Side-chain replacements in a minibinder against a Sphingopyxis macrogoltabida Rieske protein

The binder covers a surface of the Rieske domain-containing protein from Sphingopyxis macrogoltabida that is built mostly from strands, with a few helix and loop residues. Acidic side chains and accessible backbone groups lie there beside a nonpolar patch of leucine, proline and phenylalanine. All structures, and the effect of each replacement on binding, are computational predictions rather than measurements.

Target sequence: MTERAMSGEESASATWHSVVDCSAVDSGEAYGAEINGQQIVIFHTEEGFFCTGNLCTHGEAMLSDGLLDGCIVECPLHFAQFDVRTGEALSSPAFIPVSSYPTRIVDEKVEILMPS

Starting binder, 78 residues: GEAPRAENRRLEREIKRILRKMRRVPPDEVSDEDFYRFRDLMNEYIDFAEKHGLEGEGAGPYLLEIYERYEAIWEAMQ

Computed backbone of the complex, before any changes:
């Protein structure tokens, strides 16, 4: 096992990307988008906005098509559940987590932090 | 085009809204009012999808599977 990053990851940087107006995503709803070739989804919860990868870890369904209840989203295929705050898989049996991206609000837009 | 898909997504959102309320109780404890709202929305959604060739797109298969379960339970209780 190597203790240092391999190849291009050592020079990779992350930048904030503007995704959507806060007002365009009602509480309890989700907004799917593609940023830098990555399918992502913004969730508007009572705790704020969160962002994960949009593809369920089986790769055939979009979490933006599923049911968001509180901070738990149910994948429309196989009914796997994920915590939108962290991307953690919550259903049994355990599934591979989805990516999670830091979010913030700037000028009434949801922004996410992701590698350039 | 895009207008039918946008309306399809709007119907999906309305259905998901009532479904979130319904799932707070066991399926056999869902009120008649909530079930009728869900059924009406699902019928509109199904008809719209058929009219515009949108069967199987988006959340369609997922919502249909859930609807079939609720319908069966509701009918058995009548």
């Amino acid at each position: 096992m190597t203790e240092r990053a391999m190849s291009g990851e050592e020079s990779a940087s992350a930048t904030w990307h503007s995704v959507v107006d806060c007002s365009a995503v009602d509480s309890g709803e989700a907004y799917g988008a593609e940023i830098n070739g990555q399918q992502i989804v913004i969730f508007h919860t009572e705790e704020g906005f969160f962002c994960t990868g949009n593809l369920c870890t089986h790769g055939e369904a979009m979490l933006s098509d599923g049911l968001l209840d509180g901070c738990i989203v149910e994948c429309p295929l196989h009914f796997a559940q994920f915590d939108v705050r962290t991307g953690e898989a919550l259903s049994s049996p355990a599934f591979i987590p989805v990516s999670s991206y830091p979010t913030r609000i700037v000028d009434e837009k949801v922004e996410i932090l992701m590698p350039s | 085009g895009e207008a039918p898909r946008a309306e399809n997504r709007r119907l999906e959102r309305e259905i998901k809204r009532i479904l979130r309320k319904m799932r707070r109780v066991p399926p056999d404890e869902v009120s008649d009012e909530d079930f009728y709202r869900f059924r009406d929305l699902m019928n509109e959604y199904i008809d719209f999808a058929e009219k515009h060739g949108l069967e199987g797109e988006g959340a369609g298969p997922y919502l249909l599977e859930i609807y079939e379960r609720y319908e069966a339970i509701w009918e058995a209780m009548q």

In the starting design, binder helix 1 offers R9, R13, R17, R23 and R24 to the target's acidic residues, while K16 and R20 hydrogen-bond to the target backbone and L19 rests on target L67. From helix 3, A59, Y62, E65 and I66 span the surface from target D65 to F79. Each variant alters the binder that is the current lead, initially the starting design.

Y62M, in helix 3, scores far below the starting design. The tyrosine lies against target G66, L67, P76 and F79 and hydrogen-bonds to target E74. With methionine, the binder cannot be placed reliably on the target. A flexible thioether is nonpolar, but it probably replaces neither the flat ring nor the hydroxyl.

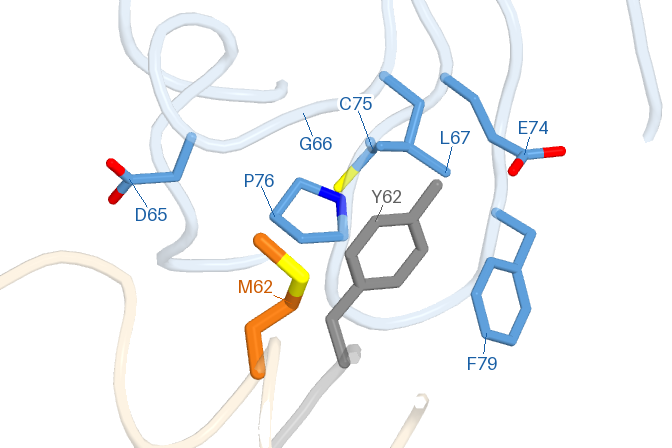
Y62M, with the old side chain in gray, the new one in orange, and target D65, G66, L67, E74, C75, P76 and F79 in blue. The close-ups each come from a single predicted structure, whose polar contacts are dashed; the discussion ignores those that don't recur across predictions.

Y62R is strongly disfavored by the calculation. Arginine could in principle pair with target E74, the partner of the tyrosine hydroxyl, yet no dependable binding geometry emerges. Its charged end may be poorly suited to the nonpolar surface that the ring covers.

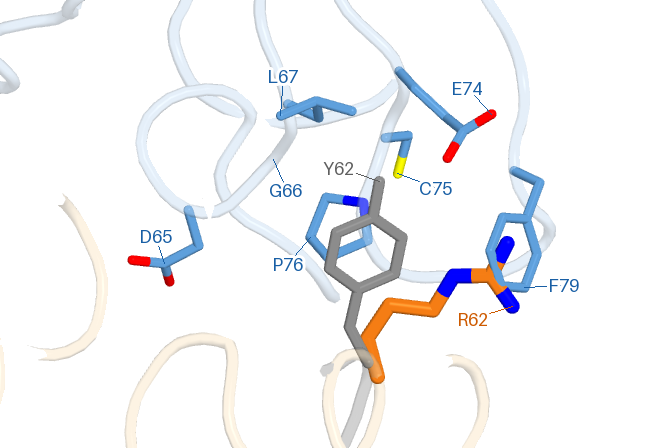
Y62R overlaid on the earlier design's pose, near target G66, L67, E74, P76 and F79.

R13D, in helix 1, underperforms in silico. The arginine lies along target E29 and forms a salt bridge with it, whereas the aspartate variant has an uncertain placement. A short acidic side chain would give up that pairing and presumably face repulsion from E29.

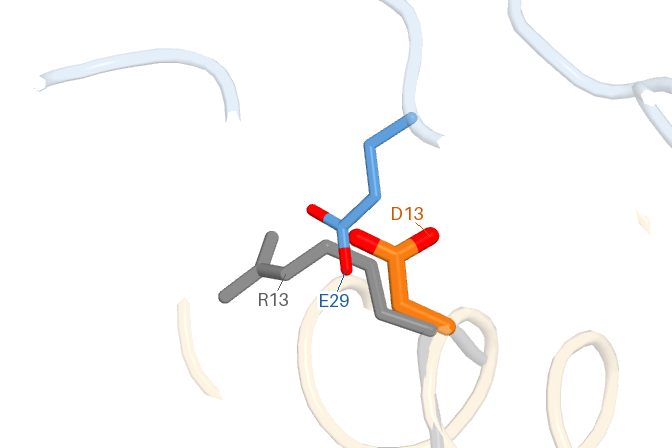
R13D overlaid on the earlier design's pose, with target E29.

Y62L is predicted to destabilize the complex greatly. Leucine might seem a match for target L67, P76 and F79, but the model yields no trustworthy arrangement of the two proteins. The shorter, branched side chain probably covers less of the patch than tyrosine, and it cannot hydrogen-bond to target E74.

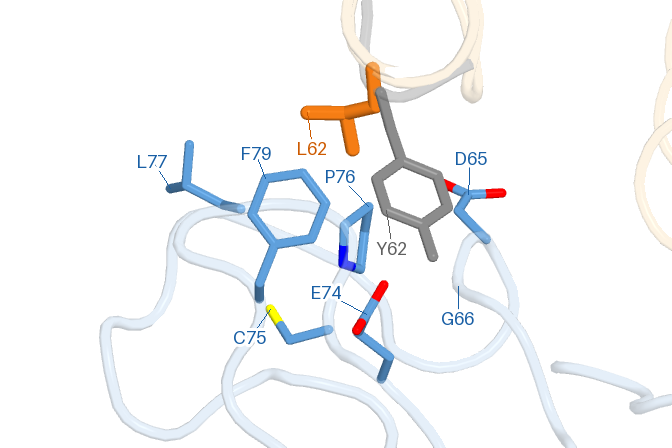
Y62L superposed on the earlier design's pose, with target residues including G66, E74, P76, L77 and F79.

The Y62F variant also scores far below the current lead. Phenylalanine keeps the ring and lacks only the hydroxyl, yet the binder's position on the target becomes uncertain. This suggests that the hydrogen bond to target E74 is an important part of what tyrosine contributes, and that aromatic packing alone is insufficient.

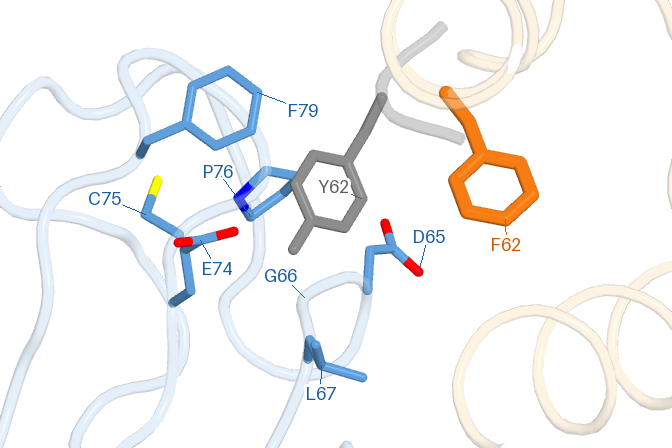
Y62F superposed on the earlier design's pose, beside target G66, L67, E74, P76 and F79.

R9E, in helix 1, scores about level with the starting design, which remains the current lead. The arginine's salt bridge to target D65 disappears, and the glutamate finds no lasting partner on the target. That bridge therefore appears dispensable, perhaps because an exposed ion pair gains little over separate hydration of its charges. Reversing a charge is tolerated here, although it is not at binder position 13.

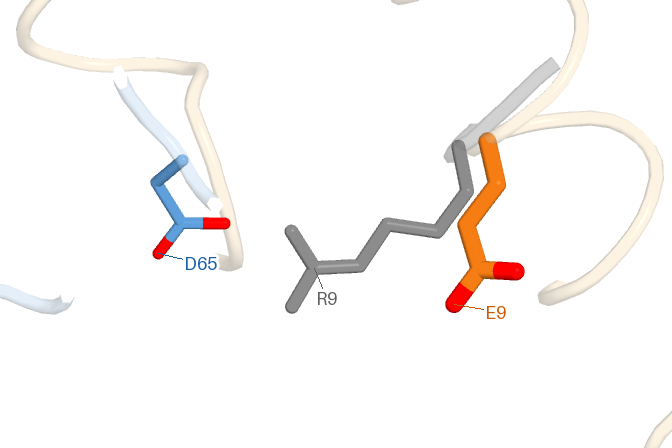
R9E, shown with target D65.

Y36L, in helix 2, outperforms the starting design in silico and becomes the current lead. Neither tyrosine nor leucine at this position makes persistent contact with the target. Elsewhere, binder R17 gains a salt bridge to target D26. The replacement may adjust how the binder's helices fit together, but the contacts do not establish the cause.

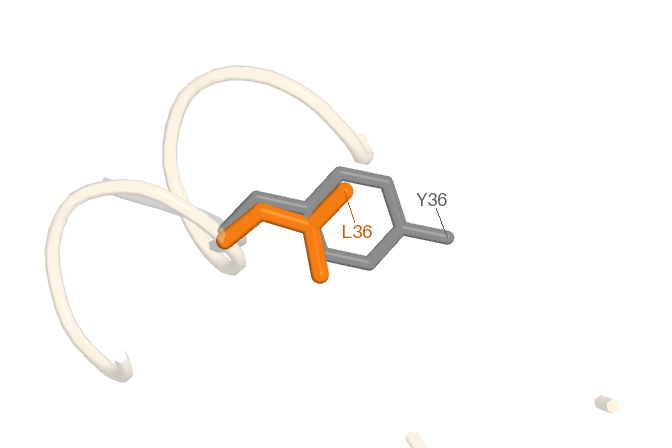
Y36L, with no target residue near enough to be drawn.

Y62F, now made alongside L36, is again heavily disfavored by the calculation. The hydroxyl that bonds to target E74 is gone, and the complex once more lacks a well-defined geometry. The change in helix 2 evidently does not relieve the dependence on tyrosine.

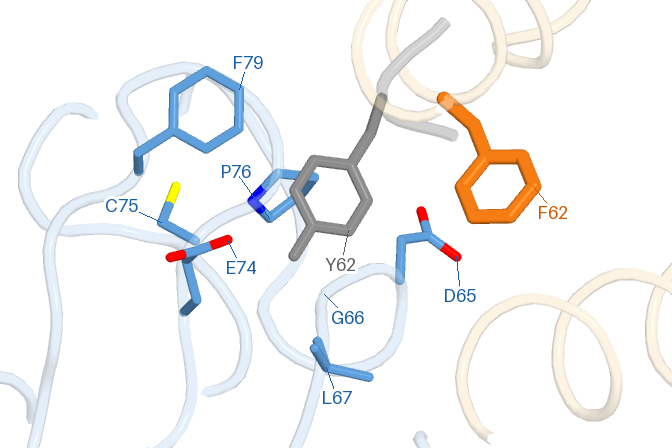
Y62F in the L36 background, laid onto the earlier design's pose near target G66, L67, E74, P76 and F79.

Y62E underperforms the current lead by a wide margin in silico. The tyrosine's packing and hydrogen bond give way to a model too uncertain for contacts to be assigned. Glutamate would put a negative charge beside target E74 and over the nonpolar patch, both of which are likely to be costly.

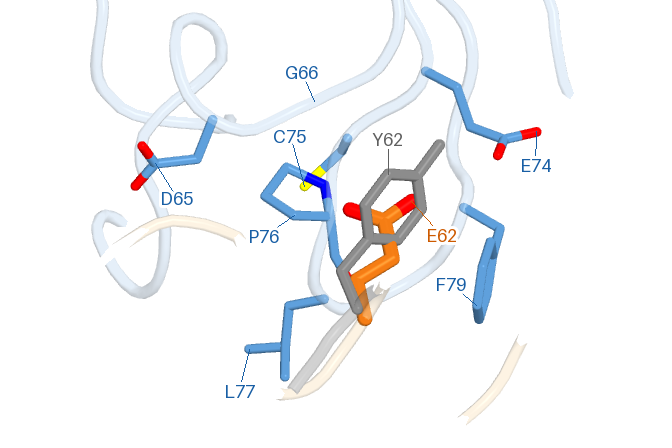
Y62E laid onto the earlier design's pose, with target residues including G66, E74, P76, L77 and F79.

For K16G, in helix 1, the calculation predicts a large destabilization of the complex. In the current lead, the lysine hydrogen-bonds to the backbone of target S64, D65 and G66 and leans on target L67. The glycine variant settles into no reliable position. Glycine has no side chain to make these contacts, and its flexibility may also weaken the helix.

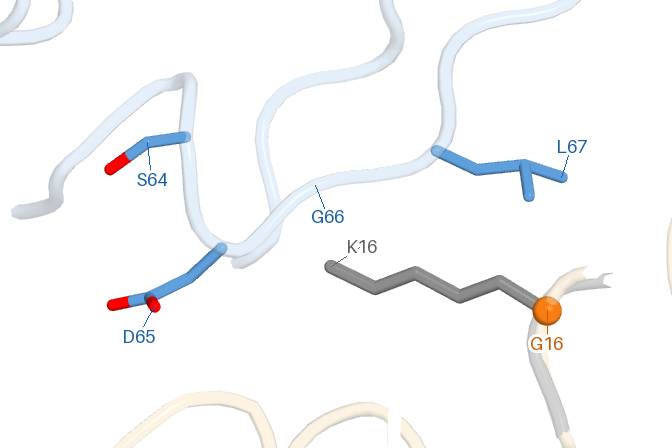
K16G overlaid on the earlier design's pose, with target S64, D65, G66 and L67.

Y62D scores far below the current lead. No credible placement of the variant is found. Aspartate is probably too short to reach across target L67, P76 and F79 as tyrosine does, and like glutamate it would bring a negative charge toward target E74.

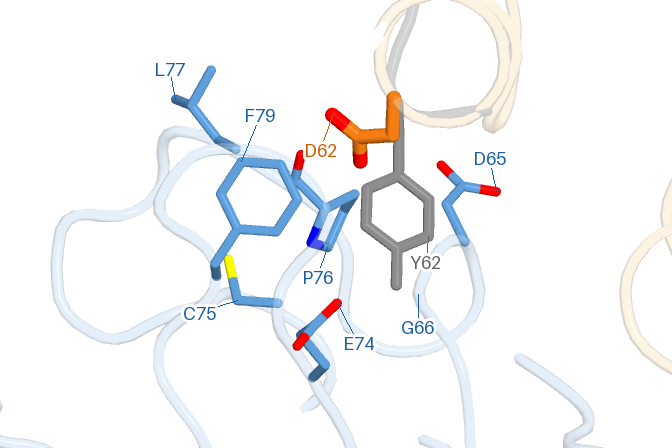
Y62D overlaid on the earlier design's pose, near target G66, E74, P76, L77 and F79.

K16M is strongly disfavored by the calculation. Methionine suits a helix and keeps a long chain that could lie on target L67, but the binder's placement is doubtful, as it is with glycine. Both replacements remove the ammonium group, which points to its hydrogen bonds with the target backbone as the likely key contribution of lysine.

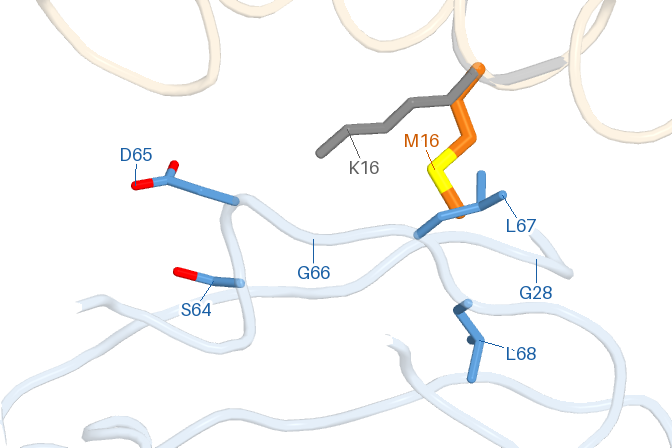
K16M superposed on the earlier design's pose, with target G28, S64, D65, G66, L67 and L68.

R69F, in helix 3, is predicted to destabilize the complex severely. The arginine only grazes target F79, and although phenylalanine could in principle stack with that ring, the variant has no dependable binding mode. So slight an original contact does not explain so large a loss. An effect on the binder's own structure is one possibility.

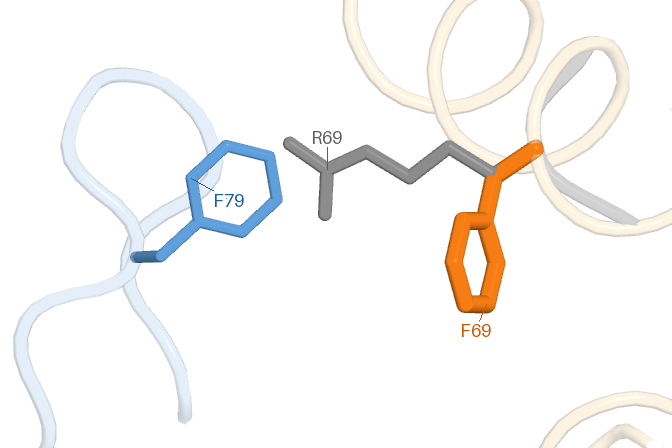
R69F laid onto the earlier design's pose, with target F79.

G58Y, in the loop before helix 3, scores below the current lead. Despite its bulk, tyrosine makes only the marginal contact with target D65 that glycine does. Binder R9 gains a salt bridge to target D65, while binder R20 loses its hydrogen bond to the backbone of target L68. This may be a poor exchange, given how little the R9 bridge seems to matter, and the loop may also prefer the flexibility of glycine.

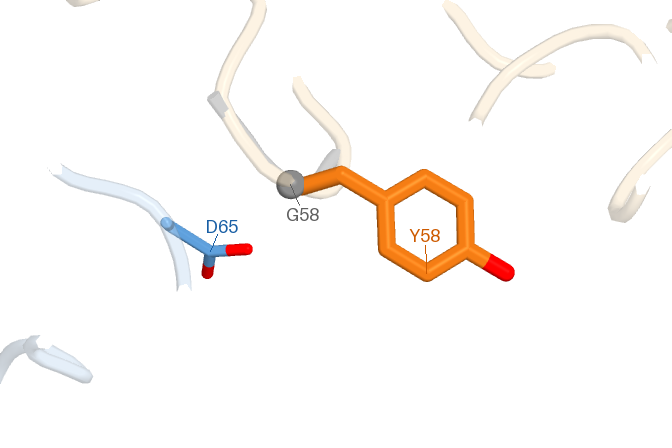
G58Y, shown with target D65.

E65T, in helix 3, is favored by the calculation and joins Y36L in the current lead. Threonine sits against target F79, as glutamate does before the replacement. Binder R20 gains packing against target D69 and binder R23 gains a salt bridge to it, while the bridge from binder R17 to target D26 is lost. A compact, neutral side chain plausibly suits the phenyl ring better, and removing a negative charge may ease the approach to this acidic surface.

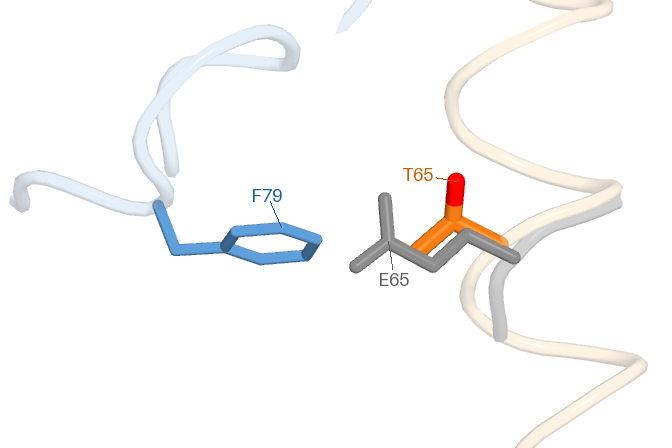
E65T, shown with target F79.

A59S, in helix 3, outperforms the current lead in silico and is carried forward. Alanine simply rests against target D65, whereas serine hydrogen-bonds to the backbone of that residue. Binder K16 gives up its own bond to the same residue's backbone. The net gain suggests that a small hydroxyl-bearing side chain serves this polar spot well while adding little bulk.

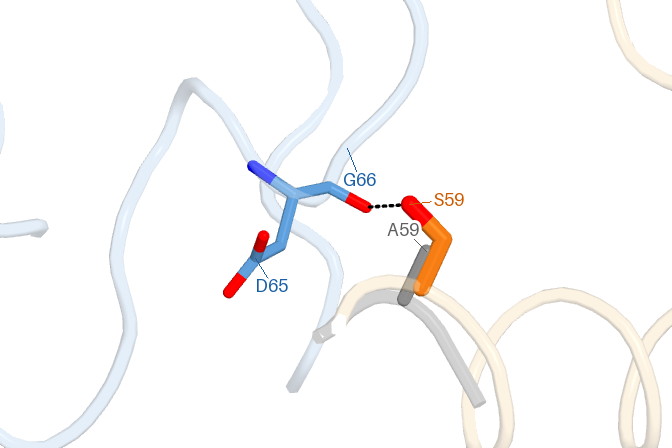
A59S, shown with target D65 and G66.

The best design overall is Y36L/A59S/E65T. It scores far above the starting design, and its interface is predicted with confidence.

Final sequence: GEAPRAENRRLEREIKRILRKMRRVPPDEVSDEDFLRFRDLMNEYIDFAEKHGLEGEGSGPYLLTIYERYEAIWEAMQ

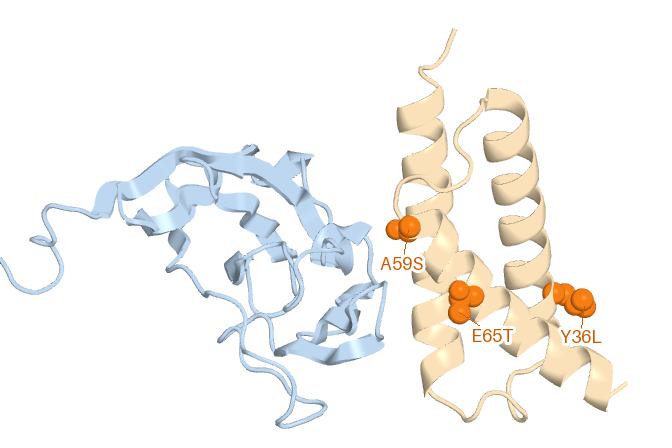
The whole final complex, with the target in pale blue, the binder in pale orange, and the side chains changed by Y36L/A59S/E65T as orange spheres.

Against this target, the predictions favor a binder anchored by Y62 and K16. Position 62 calls for tyrosine, whose ring covers target G66, L67, P76 and F79 while its hydroxyl bonds to E74. Position 16 calls for lysine, which in the final model lies on target L67 and bonds to the backbone of G66. Around these, binder arginines meet the acidic surface: R13 pairs with target E29, R23 with D69 and E74, and R24 with D69, while R20 bonds to the backbone of target G28 and L68. Binder L19 and I66 add nonpolar contact with target L67 and F79, respectively. Among these supporting residues, only R13 is tested by replacement.

The calculations also prefer serine to alanine at binder position 59, neutral threonine to glutamate at 65, and leucine to tyrosine at 36, away from the interface, while position 9 tolerates a reversed charge. They argue against removing the ring or hydroxyl at 62 or the ammonium group at 16, and against placing aspartate at 13, tyrosine at 58 or phenylalanine at 69.